Shaping an antibody against a B box protein

The binder, an antibody Fv, covers a surface made of two helical stretches, short strands and the loops between them, on a B box-type domain-containing protein from the Asgard group. All structures and binding outcomes here come from computation, not measurement.

Target: MYHVAASSCEICGEDEMHLVSCKMCGAYVCPQCVTHDTQLCLNCVEARCQICGEYLASRACNICGRLVCEDHGMKVDESTICDYCRKREA

Starting design: VH: QVQLVQSGAEVKKPGASVKVSCKASGYSLYAAFVHWVRQAPGQGLEWMGTIIPLFGMTNYAQKFQGRVSMTRDTSTSTVYMELSSLRYEDTAVYYCARPPPNLRPSDPNISGTAMAYWGQGTLVTVSS VL: QSVLTQPASVSGSPGQSITISCTGTSSDIGRYDLVSWYQQHPGKAPKLMIYEVSKRPSGVSSRFSGSKSGNTASLTISGLQAEDEADYYCFSRASDLTWVFGGGTKLTVL

Modelled complex:
């Protein structure tokens, strides 16, 4: 969804005629603050699961530090082990 | 192109504190896994700790526990490292460093903690 | 606390191959495949050369390779060139959830 009225980008603060909504969080952002292929704002790009990219991360892998969603990290007591590190330890 | 820009050089007296900032140019540090590393003159690299701003998680080297604080300001995409009770041996260049931005998650071999991007360094001099 | 052990210096002639060792314990180098190597020229920030033991980031020459056996990681530089003269540091994940650098190795090209 595009806004044609002058508004400020929710990430960089610049005034833009054509803001784009982030498909993950709904923030209105300028073209420089959104990915063109997936339409994600830069905050969501950094916060998404580093294995699938489809959901926001809920944990960090205690071994390698990858941010992962609930589908790509196994909880072991108070720790999280991402799918990548699980495969390498198996 | 990702650049990490750190605050300028500082001169401090023993017992004082210093707070160094690190901000990404053109990218967000909102969820970045950020390391702080220092290097005293003529010495090697020394890991101080990490911060993951999104989760408020920090992890400090034992040597600095109790003297170091790593924080973030999500509204300005900036992370901070504060070192208190400064001593002469704390004279060093302080670096922030991060892994590549999470632009292509389909590459599962890239460690989230590899330090591919480094700030320019901040010289902190502790002197009477 | 612990520092990974590297030789203080190594040297080689142009065109030769050299290897820099990085020895830790079963609690770090021997535990995880999370070893990286950094090159540092005087007055500059370190540059990532190898990550995850043996992987090379984009823009790093194929003359640089990494390996690990037991508790020892190795950085090998083939076809040694004058610009390879620098300090080299290994860096590893440890089981206590900290990270640790090696003491550094000065490479001299003669």

Binder residues are marked HC (heavy chain) or LC (light chain) and numbered sequentially along each chain; unmarked residues belong to the target. At the start, HC R98 forms a salt bridge with E46 on one helix, LC D33 pairs with R88 on the other, and HC F55 lies against strand residues S58, R59 and L67. Each variant is built from and compared with the template, the best design so far.

What does HC Y27->W/S28->T/G112->P do, in CDR-H1 and CDR-H3?

Result: It is expected to help, and becomes the template. HC Y27 has no stable contact, whereas tryptophan covers L42, V45 and E46 and hydrogen-bonds to E46. Threonine keeps serine's bond to N43 and adds packing against L42 and E46, while proline settles against G65 and R66. The added nonpolar contact probably contributes, though no single substitution can be credited.

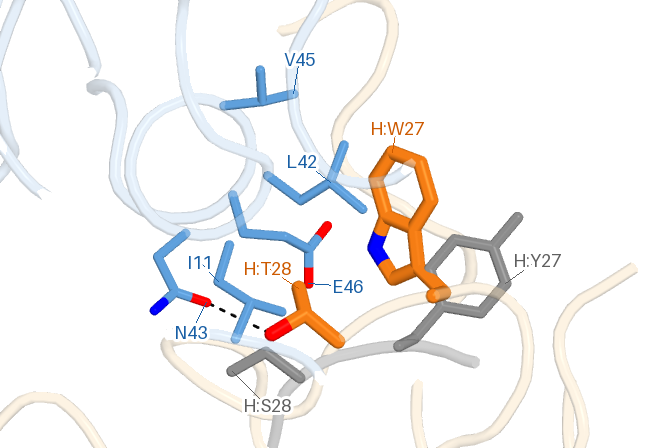
HC S28->T/Y27->W near target I11, L42, N43, V45 and E46, with old side chains gray, new ones orange and target residues blue. Each close-up shows one of several predicted models, with close polar atoms joined by dashes; only those that persist from model to model count as bonds in the text.

How does HC R98->E/N102->S/I110->F fare, all within CDR-H3?

Result: It is predicted to be very damaging, and yields no reliable pose. In the template, HC R98 pairs with E46, HC N102 bonds to E46 and R48, and the HC I110 backbone bonds to R66. Putting an acid opposite E46 plausibly turns attraction into repulsion.

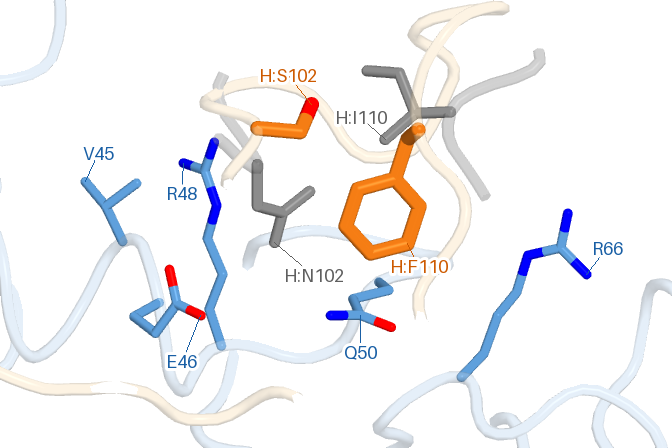
HC N102->S/I110->F near target V45, E46, R48, Q50 and R66.

What about HC W27->Y/T28->S/F55->L/P105->S?

Result: This variant is far inferior by the score. It shrinks side chains that meet the L42 helix, the strand at S58 and R59, and the loop around Q50. Without a trustworthy pose, the cause stays open.

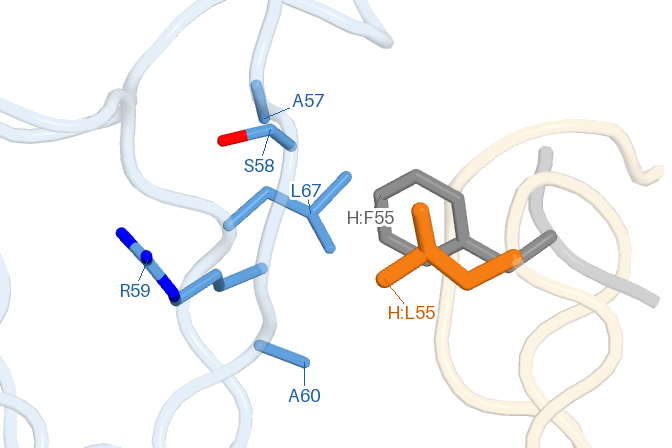
HC F55->L near target A57, S58, R59, A60 and L67.

What follows from HC P105->A/LC R93->H, one in each CDR3?

Result: The pair is predicted to be advantageous and is carried forward. Alanine gives up proline's contacts with R48, Q50 and G53. Histidine loses arginine's bond to the N62 backbone, but keeps the one to I63 and rests against that residue. HC L54 gains A47 and HC F55 gains A60 and L67, so the benefit may be partly indirect.

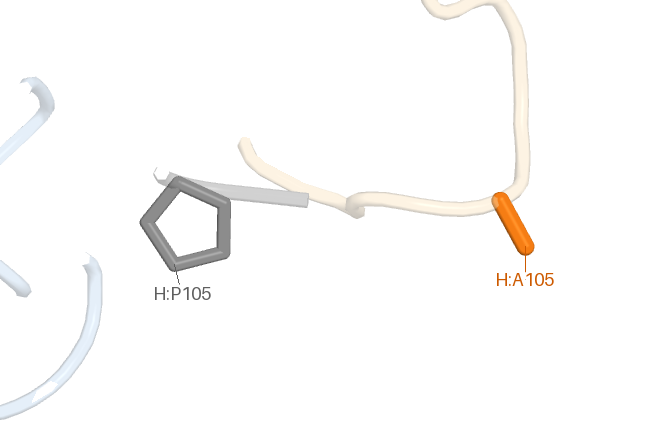
HC P105->A, with the old binder overlaid on the new pose and no target residue near enough to draw.

Where does HC P112->G/LC H93->K lead?

Result: It is expected to hurt. Glycine trades packing on R66 for a backbone bond with C64, and lysine bonds to the backbone of N62 instead of I63. HC W27 also loses V45 and its bond to E46. A more flexible CDR-H3 may be part of the cost.

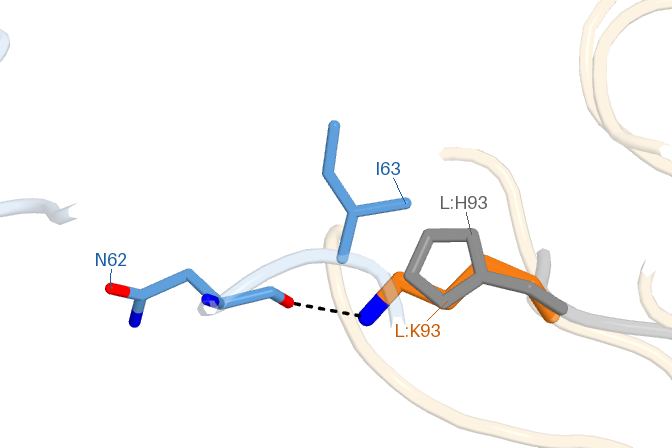
LC H93->K near target N62 and I63.

And HC I52->F/HC P112->E/LC Y32->W?

Result: The prediction is severely damaging, with no dependable pose. In the template, HC I52 only grazes the target, HC P112 meets R66, and LC Y32 touches I63 and E89. The larger rings may not fit, but that is conjecture.

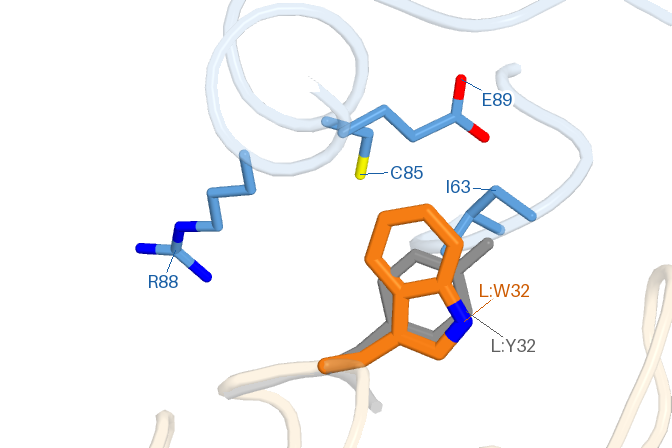
LC Y32->W near target I63, C85, R88 and E89.

What comes of HC T28->I/A31->L/F55->Y?

Result: It is expected to hurt greatly. Isoleucine lacks the hydroxyl to bond with N43, leucine loses alanine's contacts with E46 and A47, and HC W27 lets go of V45 and E46. Tyrosine exchanges strand packing for bonds to the A47 and A57 backbones, which apparently do not compensate.

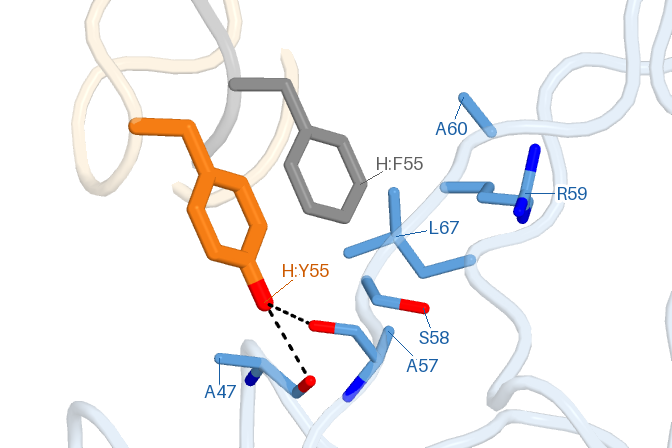
HC F55->Y near target A47, A57, S58, R59, A60 and L67.

How does HC T28->S/HC F55->L/LC Y32->K/LC L34->N compare?

Result: By the score, it is far inferior. Serine still bonds to N43 but leaves L42 and E46, suggesting a role for threonine's methyl group. HC L55 misses L67, LC K32 loses E89 and LC N34 loses C64, so packing thins on both chains.

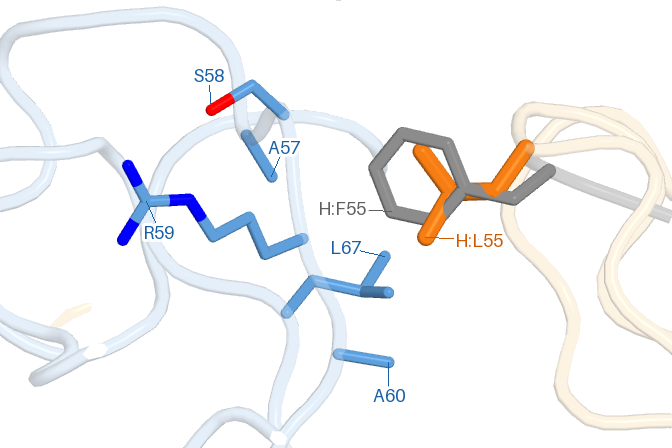
HC F55->L beside target A57, S58, R59, A60 and L67.

What happens with HC T28->S/Y30->F/P112->G/T113->I?

Result: It is predicted to be damaging. HC S28 and HC F30 no longer hold the helix around N43. Glycine again swaps R66 packing for a C64 backbone bond, and isoleucine merely brushes C64, where threonine meets both C64 and R66. New contacts elsewhere seem not to repay these losses.

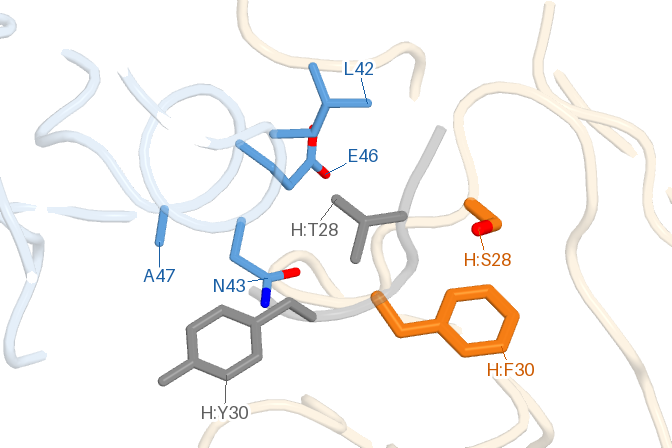
HC T28->S/Y30->F near target L42, N43, E46 and A47.

What should we expect of HC F33->N/HC I110->L/LC G30->L/LC D96->N?

Result: It is superior by the score and becomes the template. HC N33 bonds to the G65 backbone, where phenylalanine only packs; an amide plausibly suits the exposed backbone of a glycine. HC L110 and LC N96 make new contacts with Q50 and N62 respectively, while LC position 30 still has no steady partner. LC Y32 also gains bonds to Y84 and E89. The contributions cannot be separated.

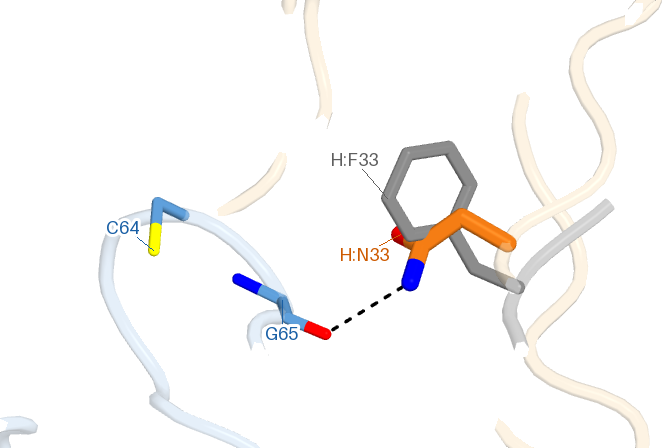
HC F33->N near target C64 and G65.

What does HC F55->Y/P101->N bring?

Result: It is predicted to be strongly damaging. Tyrosine bonds to the A57 and S58 backbones but loses A60, while asparagine, like proline, only skims E46. HC T28 and HC L54 lose helix packing, so accommodating the hydroxyl may shift the binder.

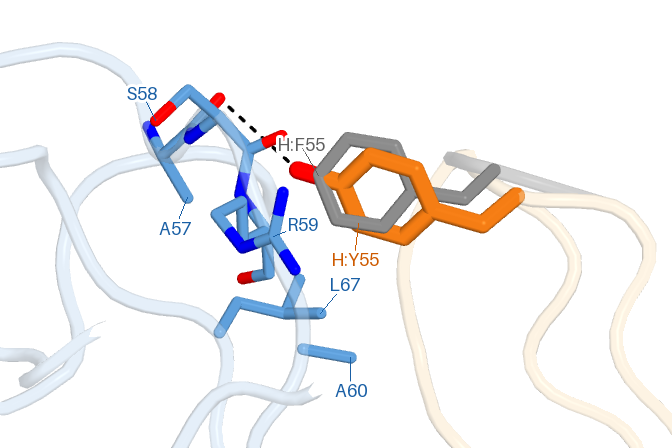
HC F55->Y near target A57, S58, R59, A60 and L67.

How about HC A31->L/L110->S?

Result: This pair is inferior by the score. HC L31 touches N43 and E46 rather than E46 and A47, and HC T28 loses its hold on the helix, perhaps displaced by the added bulk. Serine scarcely reaches Q50, which leucine packs against.

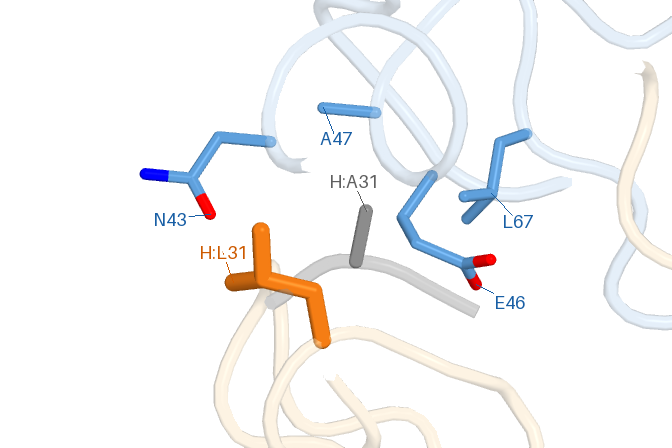
HC A31->L near target N43, E46, A47 and L67.

What is the effect of HC I52->L/G56->K in CDR-H2?

Result: It is expected to hurt. Leucine meets G65 as isoleucine does, and neither glycine nor lysine steadily engages the target. HC N102 loses packing on E46, but the contacts offer no clear explanation.

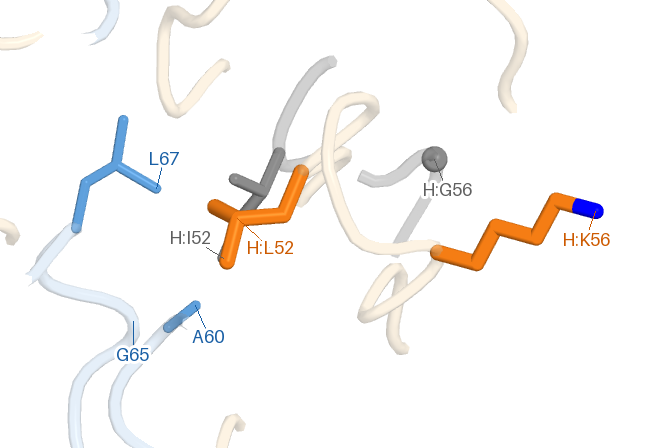
HC I52->L/G56->K near target A60, G65 and L67.

Where does HC T28->N/HC L110->Q/HC P112->H/LC S95->R stand?

Result: By the score, it is inferior to the template. Asparagine keeps the N43 bond without threonine's packing. Glutamine loses Q50, although histidine now bonds to that residue's backbone, and arginine finds no partner. The new hydrogen bond apparently does not make up for the losses.

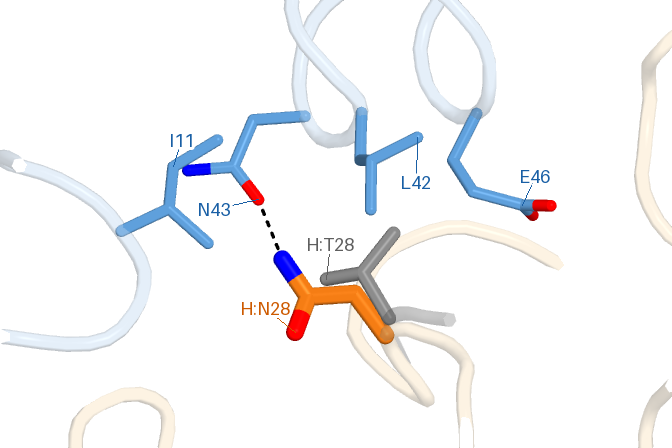
HC T28->N near target I11, L42, N43 and E46.

What does HC A31->N/LC S95->K do?

Result: It is expected to hurt badly. Asparagine keeps alanine's contacts and adds a bond to the N43 backbone, yet HC W27 and HC T28 both lose E46. Lysine makes no lasting contact. Again, a larger residue at HC position 31 seems to unseat its neighbours.

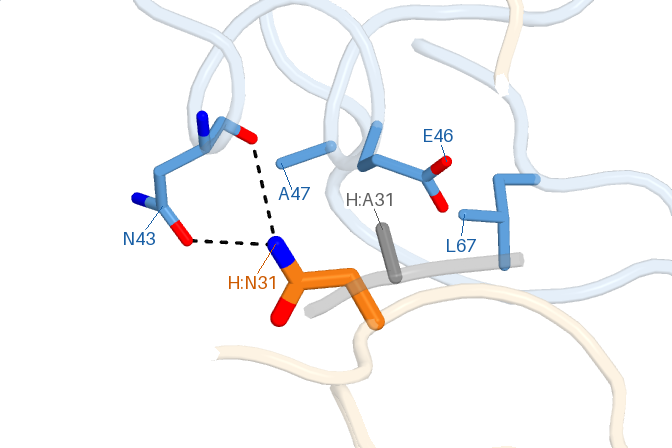
HC A31->N near target N43, E46, A47 and L67.

The best design combines HC Y27->W/S28->T/F33->N/P105->A/I110->L/G112->P with LC G30->L/R93->H/D96->N. It is far superior to the start by the score, and its interface is predicted with confidence.

Final design: VH: QVQLVQSGAEVKKPGASVKVSCKASGWTLYAANVHWVRQAPGQGLEWMGTIIPLFGMTNYAQKFQGRVSMTRDTSTSTVYMELSSLRYEDTAVYYCARPPPNLRASDPNLSPTAMAYWGQGTLVTVSS VL: QSVLTQPASVSGSPGQSITISCTGTSSDILRYDLVSWYQQHPGKAPKLMIYEVSKRPSGVSSRFSGSKSGNTASLTISGLQAEDEADYYCFSHASNLTWVFGGGTKLTVL

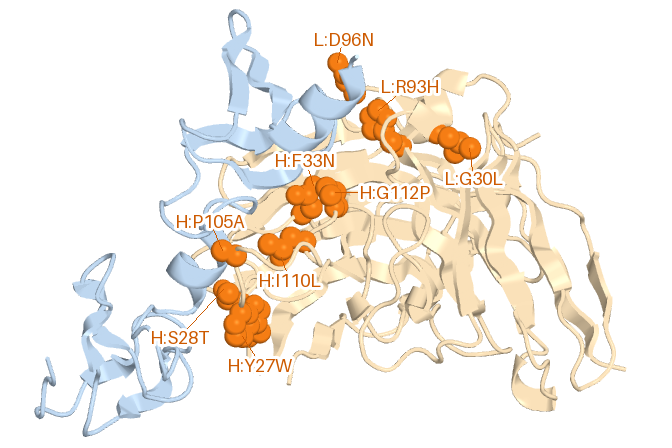
The final complex, with the target pale blue, the binder pale orange and side chains that differ from the start as orange spheres.

So what does this target want? At the helix from L42 to A47, the predictions favor a broad ring at HC W27, a hydroxyl and methyl at HC T28, a small HC A31, and a positive HC R98 facing E46. Across the strands and loops, they favor a nonpolar aromatic at HC F55, backbone-bonding amides at HC N33 and HC N102, and nonpolar packing from HC L110 and HC P112. In the light chain, they favor rings at LC Y32 and LC H93 against I63, with acidic LC D33 and LC E52 pairing with R88 and R66.

They disfavor enlarging HC A31, putting leucine or tyrosine at HC position 55, replacing HC T28 or HC P112, and reversing the charge of HC R98. Because substitutions always come in groups here, each preference is an inference. The recurring pattern is that a new hydrogen bond is not predicted to pay when it comes with lost packing on the helix around E46.